Nanobody recognition of an Up-regulated in Daf-2 domain-containing protein

A surface built mostly from loops poses an awkward problem for a binder. Glycine, alanine and serine offer little bulk to grip, and any polar group that loses its water needs a new partner. The site considered here, on a bacterial Up-regulated in Daf-2 domain-containing protein, mixed such small residues with a few aromatic and charged ones.

The target sequence, possibly one domain of the protein, was: MTDHTGHVKVENKWGTPIASIFLRHRRGNEESKEESTTFINIPNNEKTENMDFTYTTGAASPFDYWWIKFVTSAGVTFTCKDNFYCSVDSDDNGYVTIKLNGDDEQMYVNFSHSSGCKCSLKKE

The starting nanobody (VHH) was: QVQLVESGGGLVQAGGSLRLSCAASGSISNINGMGWYRQAPGKQRELVAAIDSDGDTAYADSVKGRFTISRDNAKNTVYLQMNSLKPGDTAVYYCNLRGRDYYQDSDYWGQGTQVTVSS

Predicted complex (target, then binder):
């Protein structure tokens, strides 16, 4: 197994400004292997800065778990399920974009090479 | 839906050999890897061996040099060649497949096959 440094950013495609975004990553869904940050005041159609994270590739490597909670400028909170995983592959360059898509209310996790994943965003 | 069918378990004398097979079928869009886990009575399930889509392997320390994992991509089948078997290898062996659909990564498990090594 091989550890890598990854870089993840969030793209606001929600259709409105977002007041805050809490982003969390875990390896193997373990609290001891978690990175998190809060981004604030993200205009529609803009991207955040990167949060650095560690991911592991190779046979039997732990999954990458993603969790997000964000509040729109109107004060509405959206979140995804807690046990969502979508792993970075060894062929990827480690740059990840999470798109918050307002048209279908989905979170998309996109990688440079491997297939991405998507997860529903629900009003809280 | 993914189905995993295991075979090749049984009773064997210490020092003997067995070859486990696991065939995957069903709706498999991407396979990240396949592998073998085992569980003895009263113990937690543990990794035995795994192989990913690039052919990289991982082995538990207790089986290194004795067990070999291999795959046949054309058949979506993974094999575990178990040599120099010891009574401590007695367990139910489970096939595992790690896949991805567009929604998320997933783990799939077989029904398990019993391996019993007599002294």
């Amino acid at each position: 197994m091989t550890d890598h440094t990854g870089h993840v950013k969030v793209e606001n495609k929600w259709g409105t400004p977002i007041a805050s975004i809490f982003l969390r990553h875990r390896r193997g869904n373990e609290e001891s292997k978690e990175e998190s940050t809060t981004f604030i005041n993200i205009p529609n159609n803009e991207k955040t800065e990167n949060m650095d994270f560690t991911y592991t590739t190779g046979a039997a490597s732990p999954f990458d778990y993603w969790w997000i909670k964000f509040v729109t400028s109107a004060g509405v909170t959206f979140t995804c399920k807690d046990n969502f995983y979508c792993s970075v592959d060894s062929d990827d360059n480690g740059y990840v974009t999470i798109k918050l898509n307002g048209d279908d209310e989905q979170m998309y996790v996109n990688f440079s090479h491997s297939s991405g994943c998507k997860c529903s965003l629900k009003k809280e | 839906q993914v189905q995993l069918v295991e075979s090749g378990g049984g009773l064997v004398q210490a020092g003997g050999s067995l070859r486990l097979s696991c065939a995957a079928s069903g709706s498999i869009s991407n396979i990240n890897g396949m592998g073998w886990y085992r569980q003895a009575p009263g113990k937690q399930r543990e990794l035995v061996a795994a192989i990913d889509s690039d052919g990289d392997t991982a082995y538990a320390d207790s089986v290194k040099g004795r067990f070999t994992i291999s795959r046949d991509n054309a058949k979506n089948t993974v094999y575990l060649q178990m040599n120099s078997l010891k009574p401590g290898d007695t367990a139910v062996y489970y096939c595992n497949l790690r896949g991805r659909d567009y929604y998320q990564d997933s783990d799939y498990w077989g029904q398990g096959t019993q391996v019993t090594v007599s002294s």

All structures and binding outcomes described here were computed, with no affinity measurement behind them. Each design carried one substitution into the current lead, the best sequence up to that point, and was compared with it. Residues were numbered sequentially along each chain, without an antibody scheme.

1. Changing the nanobody's aspartate 105 to leucine, in CDR3, lowered predicted affinity. The substitution exchanged a carboxylate for a branched hydrocarbon of similar size. Neither the starting nanobody nor the variant could be placed reliably on the target, so no particular contact explained the loss.

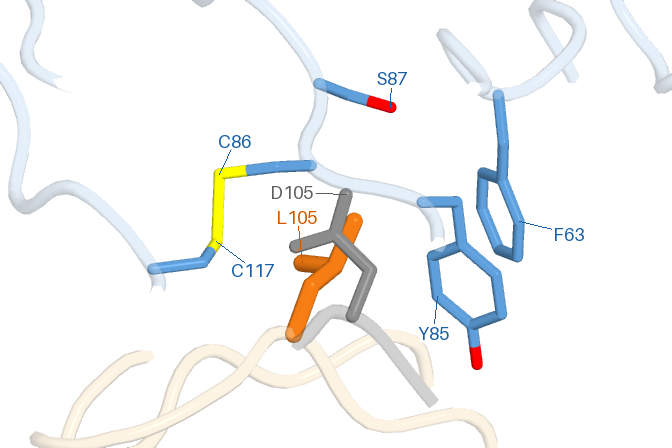
Aspartate 105 to leucine, with the old side chain in gray, the new one in orange, and target Phe63, Tyr85 and Ser87 in blue. In every panel, a dashed line is a polar contact in that particular model; the text counts only contacts that most of the models share.

2. With the substitution of arginine 100 to threonine, also in CDR3, computed binding went down. A long cationic side chain gave way to a short, neutral one, and the binding geometry remained uncertain.

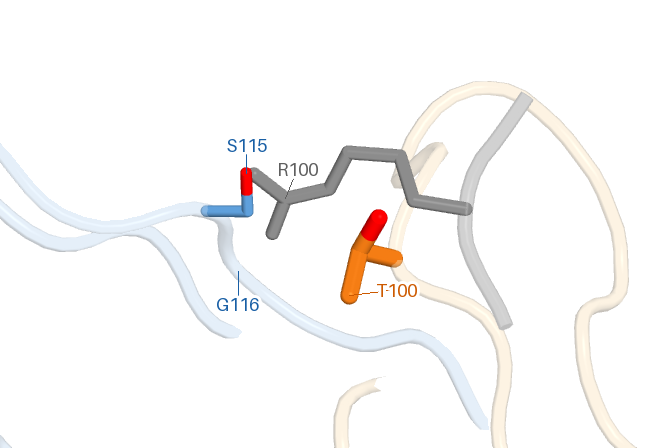
Arginine 100 to threonine, with the old binder overlaid on the new pose beside target Ser115 and Gly116.

3. In CDR2, alanine 50 to serine gave a lower predicted affinity. The change added a hydroxyl to a small nonpolar side chain, but neither model was dependable enough to show its surroundings.

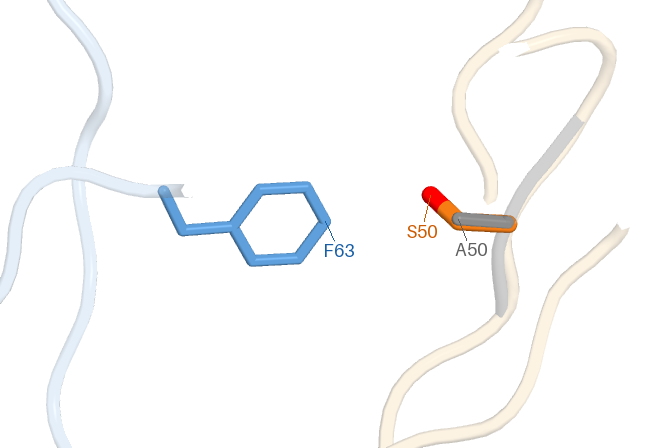
Alanine 50 to serine and target Phe63, with the old binder overlaid on the new pose.

4. Computed binding went down on changing arginine 100 to methionine. Methionine kept much of arginine's length and flexibility but, like threonine, lacked its charge. This hinted that a cation was useful here, although no settled pose supported the inference.

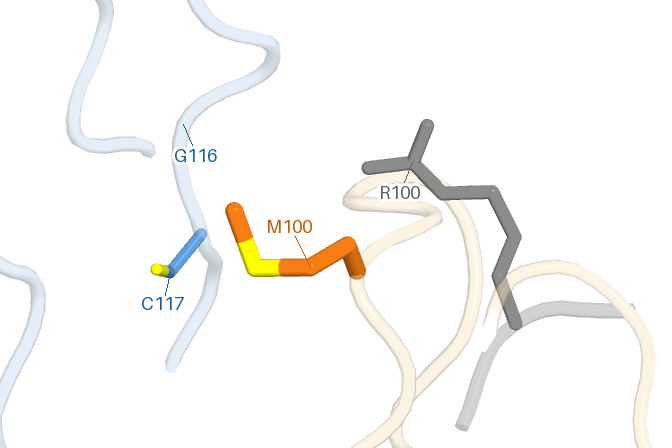
Arginine 100 to methionine, with the old binder superimposed on the new pose near target Gly116 and Cys117.

5. The design changing aspartate 52 to phenylalanine, in CDR2, had lower predicted affinity. With the complex poorly defined before and after, the effect of adding an aromatic ring could not be separated from that of removing a charge.

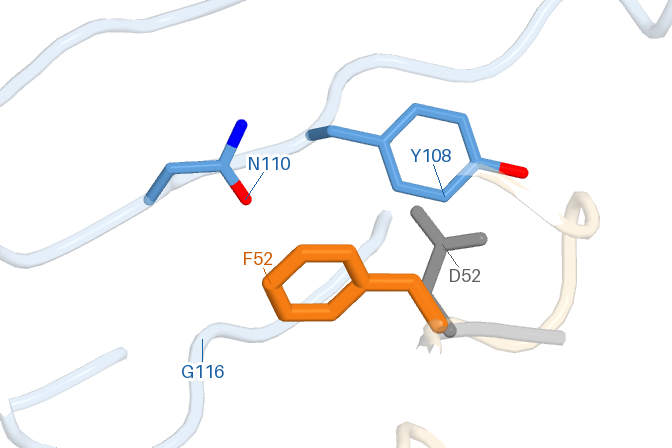
Aspartate 52 to phenylalanine, with the old binder overlaid on the new pose and target Tyr108, Asn110 and Gly116 drawn.

6. Aspartate 105 to tyrosine sent computed binding down. A large ring bearing a hydroxyl did no more than leucine to establish a credible pose, and the starting sequence remained the current lead.

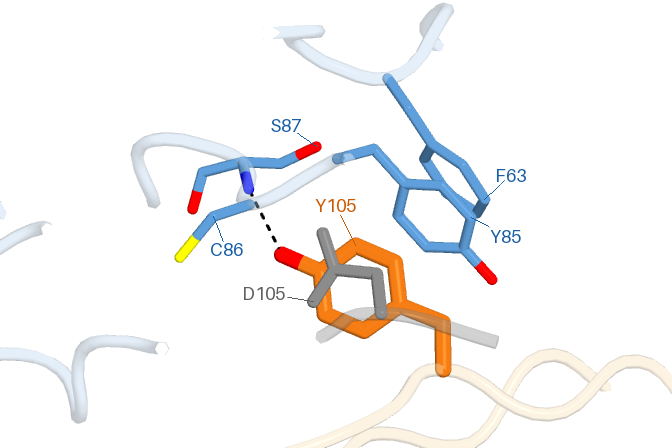
Aspartate 105 to tyrosine, shown with target Phe63, Tyr85, Cys86 and Ser87.

7. Aspartate 105 to glutamate made predicted affinity far higher, and this design became the current lead. The nanobody now adopted a well-defined pose, in which its Glu105 lay against target Phe63, Tyr85 and Ser87 and formed hydrogen bonds to both the backbone and the side chain of Ser87. Because the charge was unchanged, the likely explanation was reach: an extra methylene could carry the carboxylate to its partners while offering more surface to the aromatic rings.

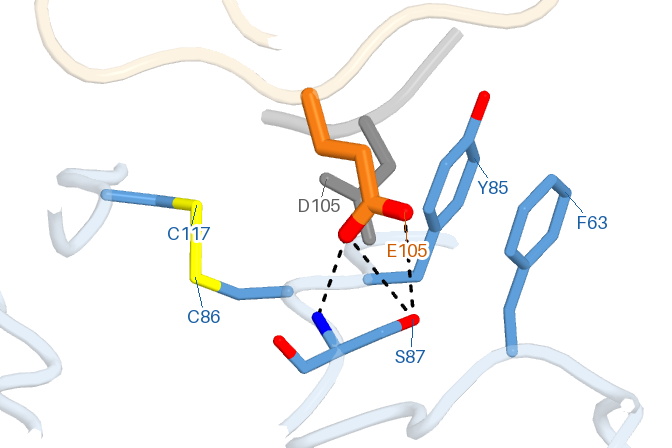
Aspartate 105 to glutamate among target Phe63, Tyr85, Ser87 and Cys117.

8. Computed binding went down sharply with aspartate 52 to leucine. In the current lead, Asp52 rested against target Ala59, whereas the variant had no trustworthy placement. Leucine might seem a natural partner for alanine, but this result and the earlier one with phenylalanine suggested that the position preferred a small polar or acidic group.

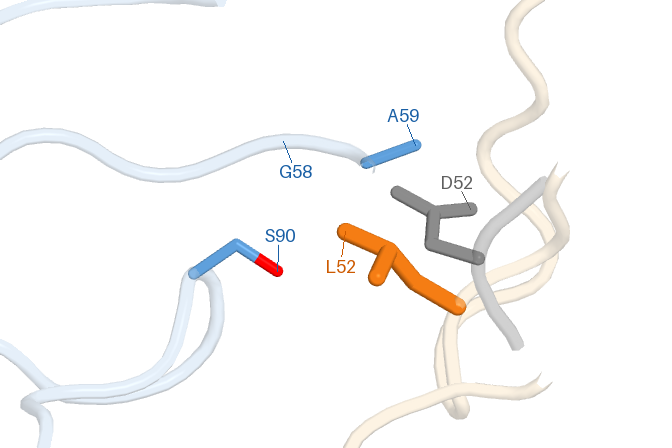
Aspartate 52 to leucine, shown with target Gly58, Ala59 and Ser90.

9. Predicted affinity was higher after changing arginine 100 to lysine, which joined Glu105 in the current lead. Arg100 had hydrogen-bonded to target Ser114 and to the backbones of Ser87 and Ser115, while contacting Ser115 and Cys117. Lys100 kept the backbone bonds and the packing against Ser115 but gave up the rest. The contacts alone did not explain the gain; possibly the compact ammonium group fitted more easily among the backbone carbonyls.

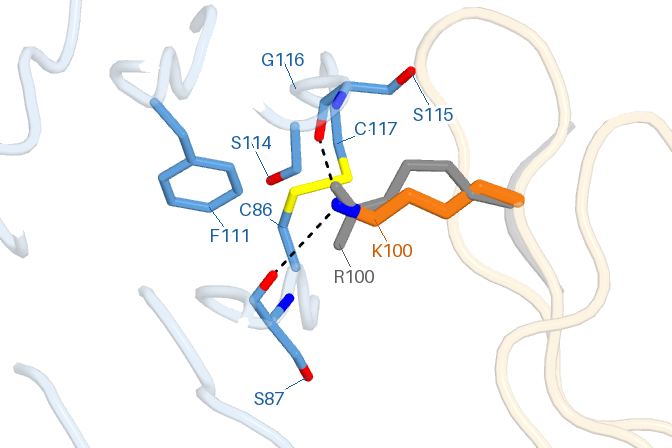
Arginine 100 to lysine beside target Ser87, Ser114, Ser115 and Cys117.

10. Glutamate 105 to asparagine left predicted affinity much lower. The defined pose was lost, and with it any clear sign of the bonds to target Ser87 or the packing against Phe63 and Tyr85. Asparagine can form hydrogen bonds but is shorter and neutral. Taken with aspartate, leucine and tyrosine, it implied that this position needed both length and a carboxylate.

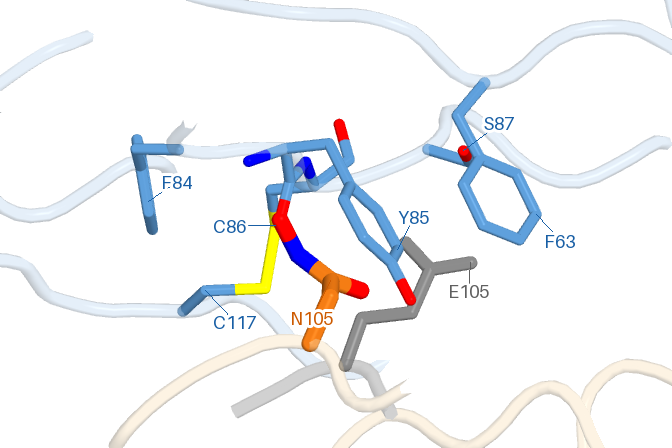
Glutamate 105 to asparagine, with target Phe63, Tyr85 and Ser87.

11. When the substitution was serine 106 to proline, in CDR3, computed binding went down steeply. Ser106 had only grazed target Tyr85, yet the variant could not be positioned with confidence. So slight a contact hardly accounted for the loss. Proline restricts the backbone and removes its amide hydrogen, which may have distorted the loop presenting the neighbouring Glu105.

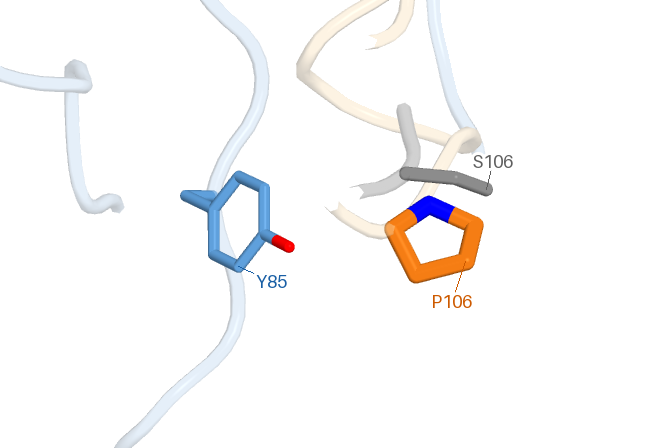
Serine 106 to proline near target Tyr85, with the variant overlaid on the earlier pose.

12. Arginine 98 to valine, in CDR3, produced a far lower predicted affinity. Arg98 had lain against target Ala60 and Phe63 and donated a hydrogen bond to the backbone of Ser61. With valine the pose became uncertain, plausibly because a short hydrocarbon could neither span that distance nor supply the donor.

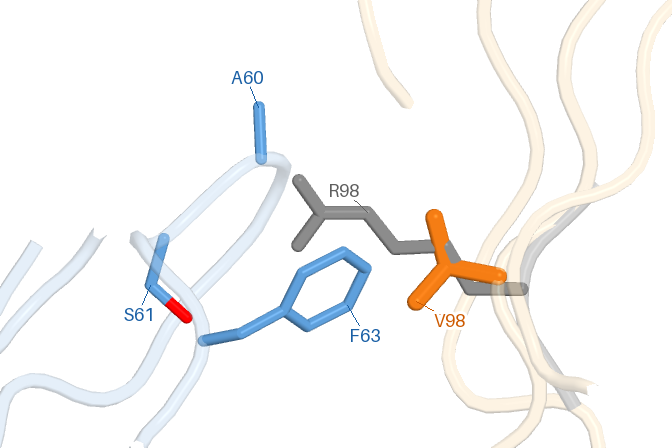
Arginine 98 to valine, superimposed on the earlier pose with target Ala60, Ser61 and Phe63.

13. In CDR1, asparagine 32 to lysine made computed binding go up. Asn32 had made no consistent contact with the target, whereas Lys32 formed a salt bridge with target Asp89. The longer, positive side chain apparently extended the interface to an acid that asparagine had not engaged. The current lead now carried Lys32, Lys100 and Glu105.

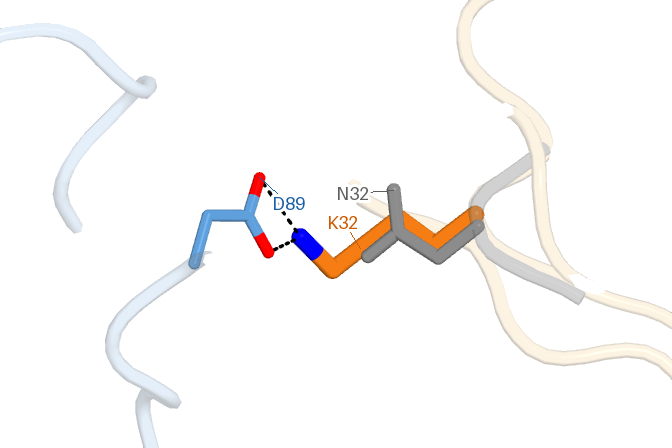
Asparagine 32 to lysine, shown with target Asp89.

14. Predicted affinity was much lower for lysine 100 to tryptophan. In the current lead, Lys100 touched target Ser115 and hydrogen-bonded to its backbone. Trp100 spread across target Ser115, Gly116 and Cys117 but lacked that bond. Broader packing seemed a poor exchange for a flexible cationic donor, in keeping with the threonine and methionine results.

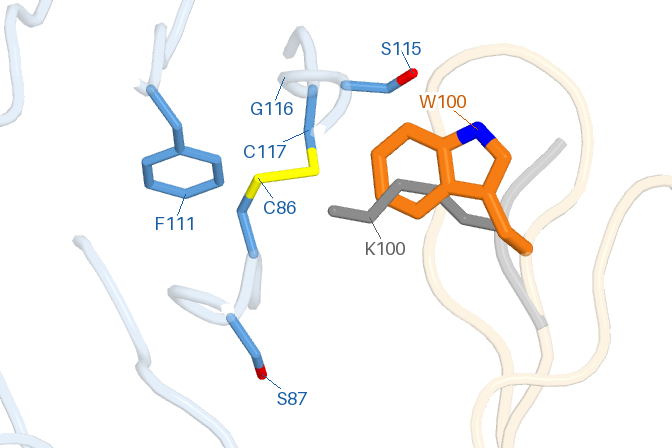
Lysine 100 to tryptophan beside target Ser115, Gly116 and Cys117.

15. Changing arginine 98 to serine drove computed binding far down. Ser98 still touched target Phe63, but the contact with Ala60 and the hydrogen bond to the Ser61 backbone were gone. Since both a small polar residue and a small nonpolar one fared badly, arginine's long reach and terminal donors probably mattered together.

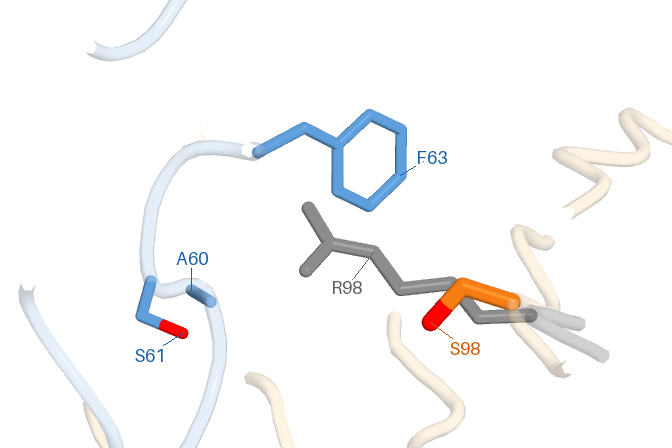
Arginine 98 to serine, with target Ala60, Ser61 and Phe63.

16. Isoleucine 51 to proline, in CDR2, resulted in far lower predicted affinity. Ile51 had made only glancing contact with target Ala59, and the variant lacked a reliable pose. The cause may have been structural, with proline disturbing the backbone that held the nanobody's Ala50 and Asp52 against the target.

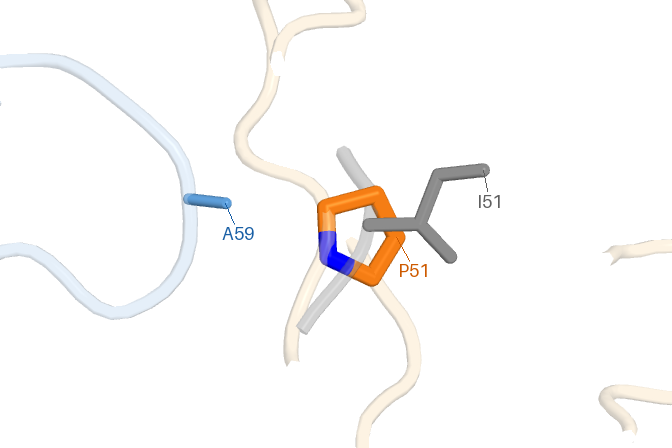
Isoleucine 51 to proline near target Ala59, with the variant overlaid on the earlier pose.

The best design overall was design 13, which combined aspartate 105 to glutamate, arginine 100 to lysine and asparagine 32 to lysine. Its predicted affinity was far higher than that of the starting nanobody, and its interface was modelled with confidence.

Its sequence was: QVQLVESGGGLVQAGGSLRLSCAASGSISNIKGMGWYRQAPGKQRELVAAIDSDGDTAYADSVKGRFTISRDNAKNTVYLQMNSLKPGDTAVYYCNLRGKDYYQESDYWGQGTQVTVSS

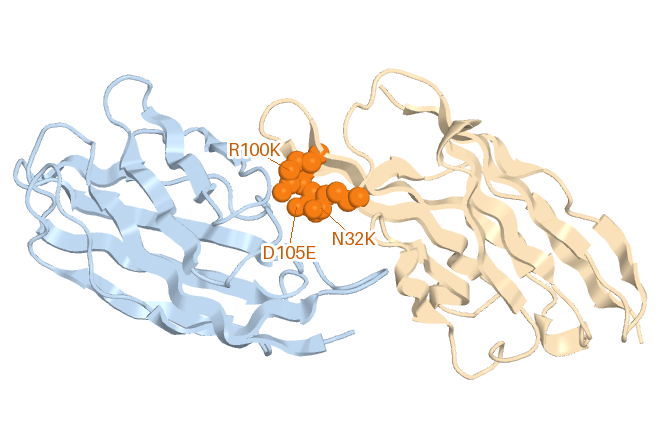
The whole final complex, with the target in pale blue, the nanobody in pale orange and the side chains that differ from the start as orange spheres.

Against this target, the predictions favored long, charged CDR3 side chains able to reach the backbone of the target's loops. Glutamate at binder position 105 brought the largest gain, bonding to target Ser87 while lying against Phe63 and Tyr85. Arginine was preferred at position 98, reaching the backbone of target Ser61, and lysine at position 100, reaching that of target Ser115. In CDR1, lysine at position 32 added a salt bridge to target Asp89.

Around these anchors, the nanobody's Leu47, Ala50, Asp52 and Ala58 covered the patch formed by target Ala59 and Ala60. Binder Tyr103 lay against target Cys117 and Lys118, sharing a main-chain hydrogen bond with the latter, and binder Asp107 met target Phe63, although neither position was varied. The predictions disfavored shortening or neutralizing the side chains at 98 and 105, uncharged residues at 100, bulky hydrophobic residues at 52, proline at 51 or 106 and, in the starting background, serine at 50. At the positions tested, they favored a polar group delivered at a suitable distance over added hydrophobic bulk.